# Side-chain preferences of a nanobody against a mycobacterial DUF732 protein

The surface covered by this nanobody (VHH), on a DUF732 domain-containing protein from Mycobacterium, consists of two loops and the helices beside them. The target sequence may be only one domain of the full protein.

Target sequence: MSTAGVLSAPLAEADQADDAFIATLEQHGLIVTDTSAFIAMGRAACGRLDKGQTPVAAALSVARDSDLSPHEAGYFIASSINSYCPQHKNLLPRH

Starting nanobody sequence: QVQLVESGGGLVQPGGSLRLSCAASGFTFSDYSMGWFRQDPGKEREFVAALFWSDGSTAYADSVKGRFTISRDNAKNTLYLQMNNPKPEDTAVYYCARLQGDSKLLLYSSIDYWGQGTQVTVSS

Computed backbone of the complex, before any changes:
């Protein structure tokens, strides 16, 4: 397998992950008022999970700082995990 | 009864300018965040700009940043969209909307009233 292909692929996959994240939020009825801010928030959520914050705690923080209910903020966190840190999918509730 | 009435649409040439107005009545205008949305035929409405009531901050879709400006005149109960340097891609029906929220994390379900829309057409 070529290492040159690997170096190019990470950049293309990062762009695709951001596009998929935004599309997922739009599909669930979120108004994308600031694309770069939403991407930064989603990626930052993964950073906090990497350091041990629970998805529930992250969702409550989002709900506290917005007009989203805790349930809808939980969807934002779940979307962040699916798009940016799938290694944390086992932390999400089933259903 | 809450009413939102858009005006100021029409034909504009690329590189020109156009200002849309939204006359609001039936509520305390200064207590609500407001937004502009637009719709191409056969597509869902898309966000253009919002103005948040508590701190006066604004948000813009990436496609219009630096070209469009949202503002309000609370004495006239009127929301504005200044469209500078319009492009053919900006051709749409533009809608004024009242938002129940005051943060950038908003749902389309938080829009409780829409105007009737005004057509903007950007020619070649």
């Amino acid at each position: 397998m070529s290492t040159a292909g690997v170096l190019s692929a990470p950049l293309a996959e990062a762009d695709q992950a951001d596009d998929a994240f935004i599309a997922t939020l739009e599909q669930h009825g979120l108004i994308v008022t600031d694309t770069s801010a939403f991407i930064a928030m989603g990626r930052a959520a993964c950073g906090r999970l990497d350091k041990g914050q629970t998805p529930v705690a992250a969702a409550l923080s989002v709900a506290r700082d917005s007009d989203l209910s805790p349930h809808e903020a939980g969807y934002f966190i779940a979307s962040s995990i699916n798009s940016y840190c799938p290694q944390h999918k086992n932390l999400l509730p089933r259903h | 009864q809450v009413q939102l009435v858009e005006s100021g649409g029409g034909l504009v040439q690329p590189g020109g300018s156009l200002r849309l107005s939204c006359a609001a009545s039936g509520f305390t205008f200064s207590d609500y965040s407001m937004g502009w949305f637009r719709q191409d035929p056969g597509k869902e409405r898309e966000f253009v700009a919002a103005l948040f009531w508590s701190d006066g901050s604004t948000a813009y879709a990436d496609s219009v940043k630096g070209r469009f400006t949202i503002s309000r005149d609370n004495a006239k109960n009127t929301l504005y969209l200044q469209m500078n340097n319009p492009k053919p891609e900006d051709t749409a029906v533009y809608y004024c909307a009242r938002l129940q929220g005051d943060s950038k994390l908003l749902l389309y379900s938080s829009i409780d009233y829409w105007g009737q829309g005004t057509q903007v057409t950007v020619s070649s």

Structures and outcomes alike are computed, so every statement about binding rests on a prediction and none on a measurement. Numbering is sequential along each chain and follows no antibody scheme.

One target loop runs from Gly29 to Asp34 and the other from Ser66 to Ser69. The helices contribute Thr35, Phe38, Met41, Val62, Asp65, Glu72 and Phe76. In the starting model, the nanobody's CDR3 reaches both loops and places Leu105 in a largely hydrophobic pocket. The binder's framework residues Phe37 and Phe47 lie against target Ile31, its Phe47 and CDR2 Ala59 meet Thr33, and its Asp62 hydrogen-bonds to Thr35.

All mutations are in the binder. Each variant is built on and compared with the reference, the best design up to that point.

## CDR3 between target Ile31 and Glu72

The first variant combines the CDR3 mutations S103K, L107S and S109R, and is predicted to bind more tightly than the starting design. Binder Leu107 lies against target Leu30, Leu68 and Glu72, whereas the smaller Ser107 hydrogen-bonds to Glu72. Binder Ser109 has no lasting contact, but Arg109 forms a salt bridge with the same glutamate. At position 103, lysine gives up some of the serine's hydrogen bonding to target Asp67, keeps the bond made through its own backbone, and rests against Ser66 and Asp67.

Elsewhere, binder Leu105 gains a backbone-to-backbone hydrogen bond with Asp67, while binder Lys104 loses its salt bridge to Asp34 and Tyr108 its contact with Leu30. Giving the Glu72 carboxylate polar partners is a plausible source of the gain, although no single mutation can be credited. All three are carried into the new reference.

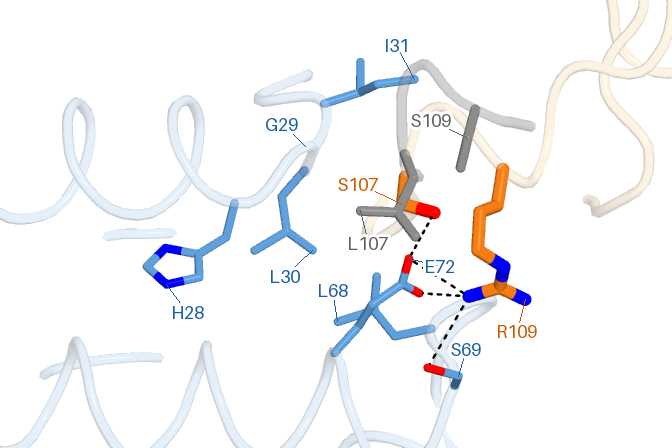
L107S and S109R near target Leu30, Leu68 and Glu72, with old side chains in gray, new ones in orange and target residues in blue. Each close-up shows one of several predicted models, with close polar atoms joined by dashes; the text goes by what most predictions agree on, which may be fewer bonds.

The single mutation S107I is predicted to weaken binding greatly. No reliable bound arrangement emerges, so the contacts of the isoleucine are unknown. It lacks the hydroxyl that Ser107 offers to target Glu72, but hydrophobicity alone is an incomplete explanation, because the starting design accommodates leucine here. Isoleucine also branches at the beta carbon, which may crowd the CDR3 backbone. The reference keeps serine.

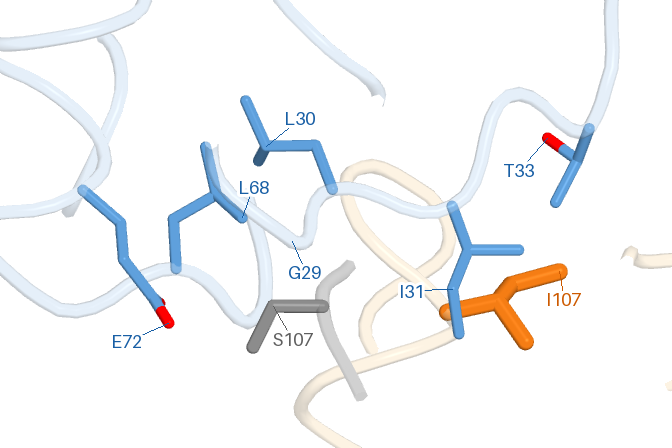
S107I laid onto the reference pose, near target Leu30, Leu68 and Glu72.

With L106I and S107G together, the nanobody is expected to be a much weaker binder, and the pair is not retained. In the reference, binder Leu106 pairs its backbone with that of target Ile31 and also packs against it, while Ser107 bonds to Glu72. The variant cannot be placed on the target with confidence. Glycine removes a hydroxyl and adds flexibility, and isoleucine moves a branch closer to the paired backbone. Either change could be responsible.

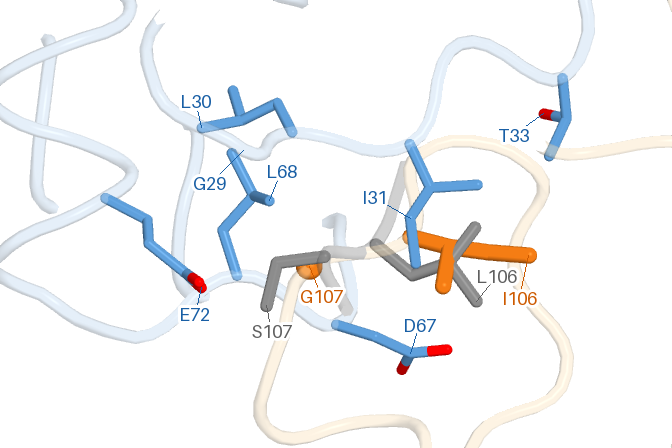
L106I and S107G, with target Ile31, Leu68 and Glu72 among the surrounding residues.

A variant carrying D102N, K103Y and L106Y underperforms by a wide margin in silico. Binder Asp102 and Lys103 normally hydrogen-bond to target Asp67 through their backbones, and Leu106 holds Ile31. The mutations remove two charges and introduce two aromatic rings, disturbing the neighborhood of both target loops at once. Without a dependable model of the complex, the loss cannot be traced to any one of them. The reference is unchanged.

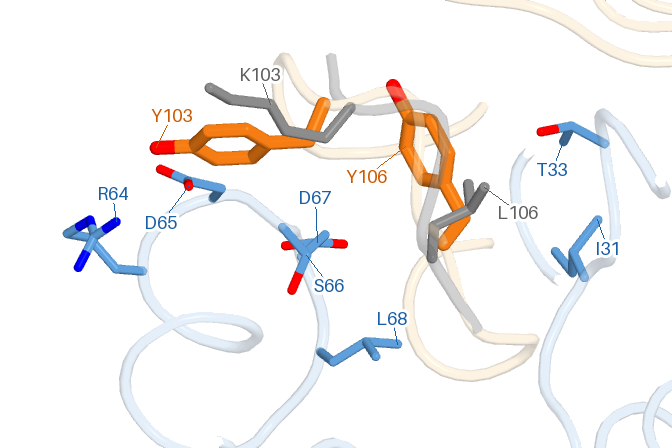
L106Y and K103Y beside target Ile31, Thr33, Ser66 and Asp67.

R109D is predicted to be very harmful. The salt bridge from binder Arg109 to target Glu72 gives way to a close approach between two negatively charged groups. Since this mutation stands alone, the inference is fairly direct: the variant trades attraction for repulsion, and an acid is poorly suited to this position. Arginine stays.

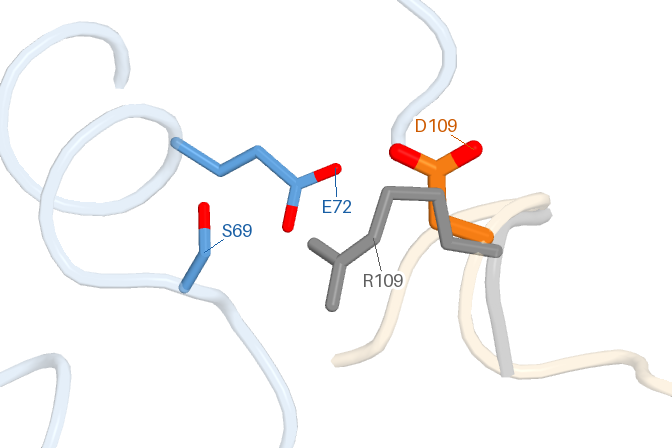
R109D next to target Ser69 and Glu72.

## Around target Asp67 and the facing loop

The S110N variant is predicted to bind more tightly. Binder Ser110 only grazes target Asp67, whereas the longer asparagine lies against it and hydrogen-bonds to its backbone. The amide appears to have the reach that serine lacks, while remaining compact and polar. The model also brings binder Asp102 close to the like charge of Asp67, a possible cost that does not cancel the gain. Asn110 joins the reference.

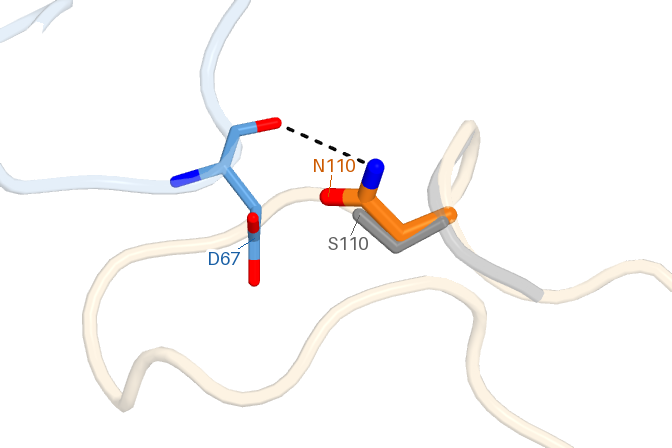
S110N beside target Asp67.

Introducing D102T is predicted to weaken binding. Threonine keeps the backbone hydrogen bond from binder position 102 to target Asp67 and removes the close approach of like charges, so the contacts do not account for the result. Aspartate may help to shape CDR3 in a way that target contacts do not reveal. An apparent repulsion is therefore not sufficient reason to replace a residue, and Asp102 is kept.

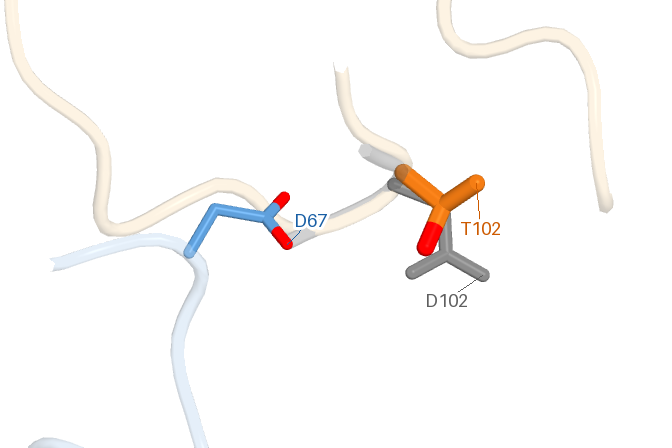
D102T beside target Asp67.

N110Y is expected to make a far weaker binder. The asparagine's packing against target Asp67 and its hydrogen bond to that residue's backbone have no known counterpart in the variant, whose position on the target is uncertain. Serine and asparagine both fit at binder position 110, which suggests that the site has room for a small polar group but not for a phenol ring. The reference retains asparagine.

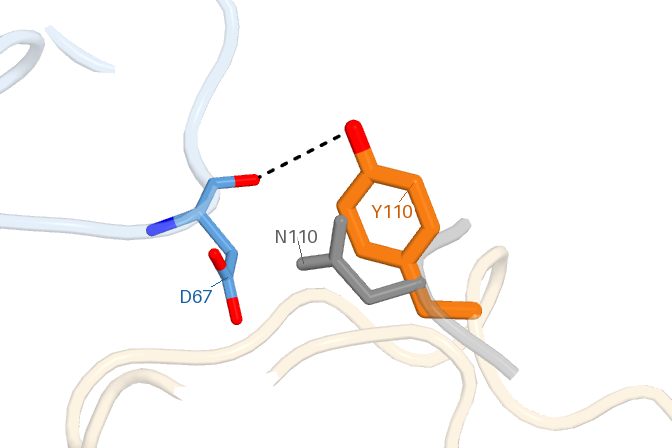
N110Y beside target Asp67.

The combination of D102N, L106I and S107T is predicted to bind much more weakly. These binder positions engage target Asp67, Ile31 and Glu72, respectively, in the reference, but the variant yields no trustworthy complex. Each substitution looks conservative, and threonine even preserves a hydroxyl. Together, however, they place beta-branched residues side by side, which could restrict the loop's conformation. The individual effects remain unresolved, and none of the mutations is kept.

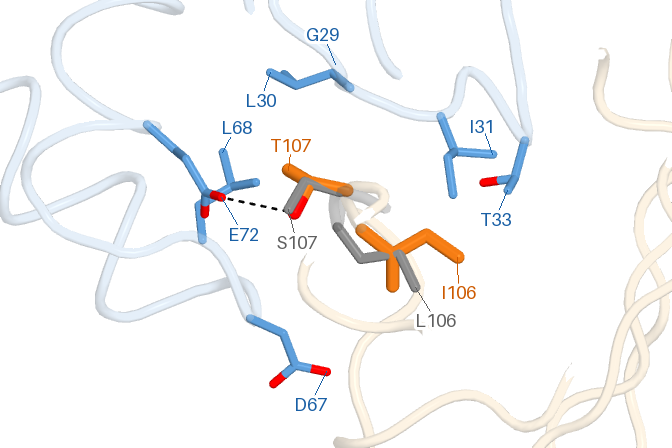
L106I and S107T near target Ile31, Leu68 and Glu72.

G101Y strongly underperforms the reference in silico. Binder Gly101 makes only marginal contact with target Asp67. Tyrosine packs against that residue, as binder Leu106 now does too, but the backbone hydrogen bonds from binder Asp102 and Lys103 to Asp67 disappear. The like-charge approach of Asp102 also goes. The ring, or the loss of glycine's conformational freedom, seems to shift this part of CDR3, and the added packing does not compensate. Glycine remains.

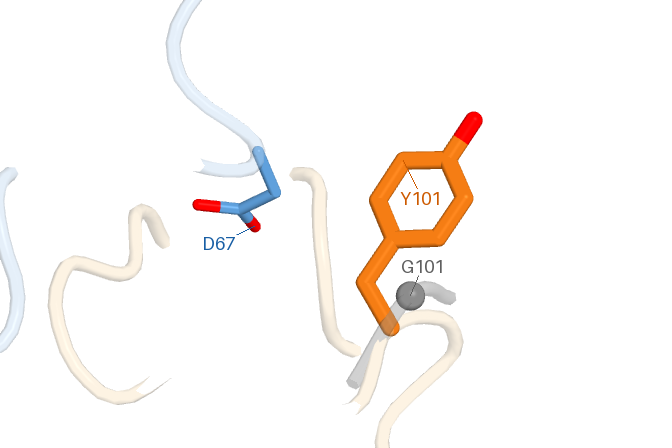
G101Y beside target Asp67.

## The Ile31 ridge and the hydrophobic pocket

The mutation L106M is predicted to strengthen binding. Like leucine, binder Met106 pairs with the backbone of target Ile31 and packs against that residue. Unchanged contacts leave the gain unexplained, although a flexible, unbranched side chain may settle more closely on the same surface. Met106 is carried forward.

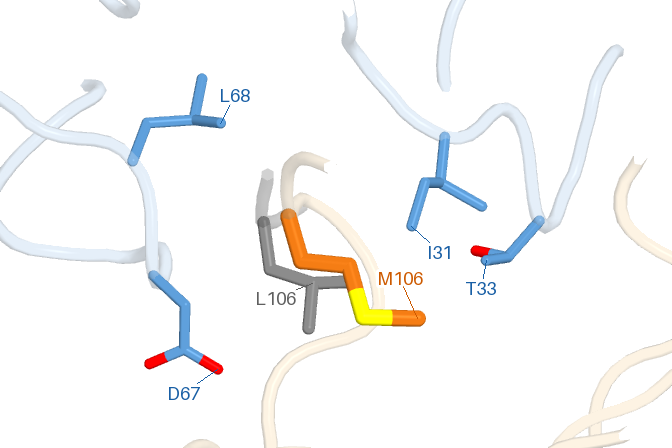
L106M among target Ile31, Thr33, Asp67 and Leu68.

Together, A59V, L105Y and R109L are predicted to be severely harmful. In the reference, binder Ala59 touches target Thr33, Arg109 pairs with Glu72, and Leu105 sits among Phe38, Met41, Ser66, Leu68 and Phe76. The variant has no well-defined binding mode. Tyrosine may be too large or polar for the pocket, leucine cannot form the salt bridge, and valine adds bulk in CDR2. These possibilities cannot be separated, and the reference stands.

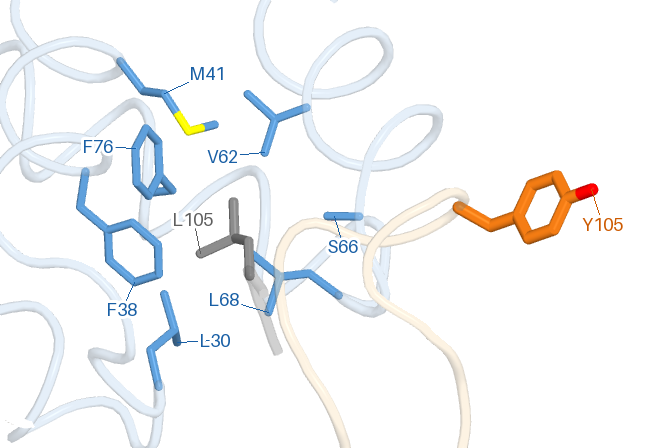
L105Y laid onto the reference pose, among target Phe38, Met41, Leu68 and Phe76.

A variant with L99I and L105M outperforms the reference in silico. Binder position 99 has no persistent target contact with either side chain. Met105 meets the same pocket residues as leucine and keeps the backbone pairing with target Asp67, while binder Arg109 gains a hydrogen bond to the Asp67 backbone. Methionine may adapt better to the pocket, or Ile99 may adjust the base of CDR3 indirectly. Both mutations enter the reference, and neither can be credited alone.

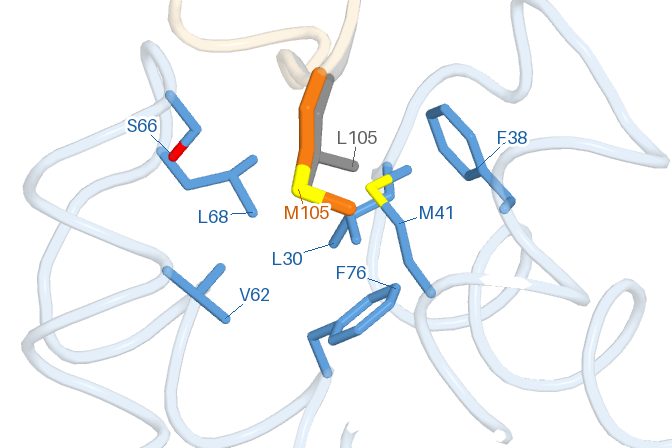
L105M in the pocket lined by target Phe38, Met41, Val62, Leu68 and Phe76.

With M105H, the design is predicted to bind more weakly. Histidine preserves the backbone pairing with target Asp67 and still touches Phe38, Met41 and Ser66, but loses Leu68 and Phe76. Its rigid, polar ring apparently fills this hydrophobic site less completely than leucine or methionine does. Met105 is retained.

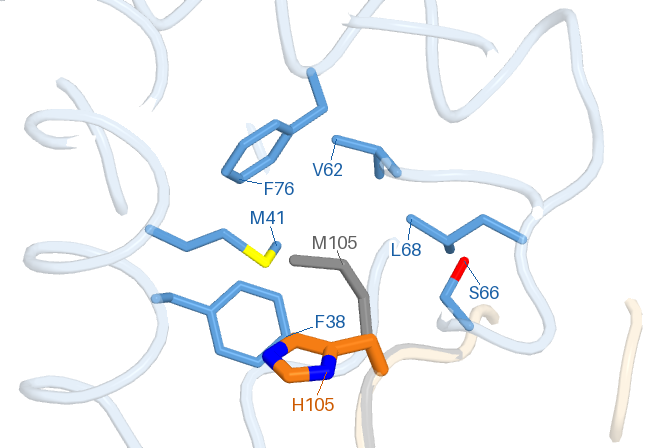
M105H among target Phe38, Met41, Ser66, Leu68 and Phe76.

Pairing D102Y with Y108S gives what is expected to be a much weaker binder. The backbone hydrogen bonds survive, from binder position 102 to target Asp67 and from 108 to Gly29, and the like-charge approach at 102 is gone. Serine, however, loses the packing of the Tyr108 ring against Gly29 and Ile31. Added contacts from binder Arg109 to Glu72 and from Ile111 to Ile31 do not make up the deficit. The lost ring is a likely contributor, but so is the removal of Asp102, given the D102T result. Neither mutation is adopted.

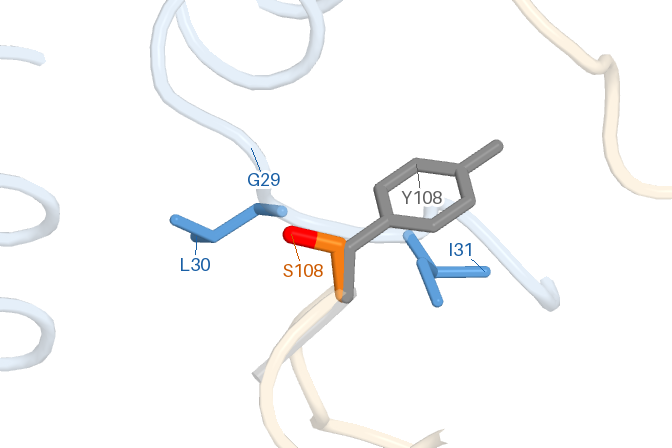
Y108S against target Gly29, Leu30 and Ile31.

The variant bearing A59S, M106Y and R109N underperforms in silico. Binder Ser59 still touches target Thr33. Tyr106 keeps the backbone pairing and packing with Ile31 and extends to Thr33, so a ring at this position is compatible with a modelled complex. Asn109 hydrogen-bonds to Glu72, but lacks both the arginine's salt bridge and its bond to the Asp67 backbone. Those losses offer the simplest explanation, although the mutation is not isolated. The reference is kept.

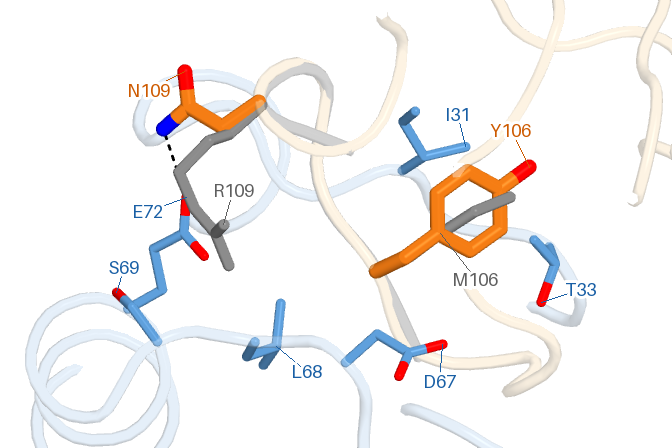
M106Y and R109N near target Ile31, Thr33, Asp67 and Glu72.

## The assembled interface

The best design overall carries L99I, S103K, L105M, L106M, L107S, S109R and S110N, all in CDR3. It is predicted to bind far more tightly than the starting nanobody, and its interface is modelled with confidence.

Final nanobody sequence: QVQLVESGGGLVQPGGSLRLSCAASGFTFSDYSMGWFRQDPGKEREFVAALFWSDGSTAYADSVKGRFTISRDNAKNTLYLQMNNPKPEDTAVYYCARIQGDKKMMSYRNIDYWGQGTQVTVSS

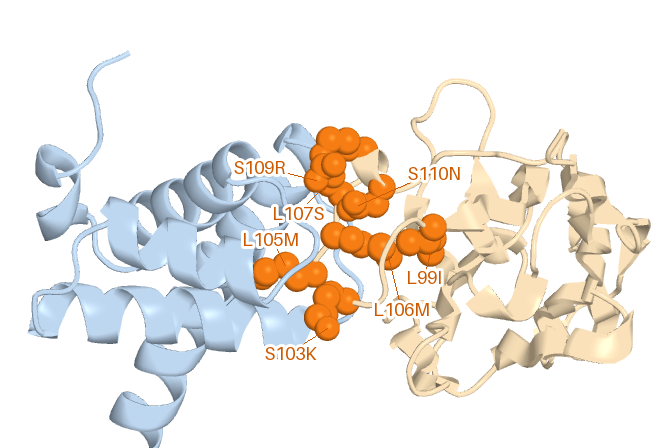
The whole final complex, with the target in pale blue, the binder in pale orange and side chains that differ from the start as orange spheres.

## What the target surface favors

The predictions favor a CDR3 that hydrogen-bonds through its backbone to both target loops. The pocket formed by target Phe38, Met41, Leu68 and Phe76 suits a flexible hydrophobic residue at binder position 105, methionine in the best design. Target Ile31 is best served by Met106, with the Tyr108 ring and framework Phe37 and Phe47 alongside. Glu72 favors polar partners, namely the small Ser107 and the positively charged Arg109. Around Asp67, the models prefer glycine at 101, aspartate at 102 despite its charge, and a compact amide at 110, with Lys103 supplying a backbone hydrogen bond.

The predictions argue against an acid at binder position 109, isoleucine at 107, histidine at 105, threonine at 102, and tyrosine at 101 or 110. Isoleucine at 106, tyrosine at 105 and serine at 108 are also suspect, although they appear only in combination with other mutations.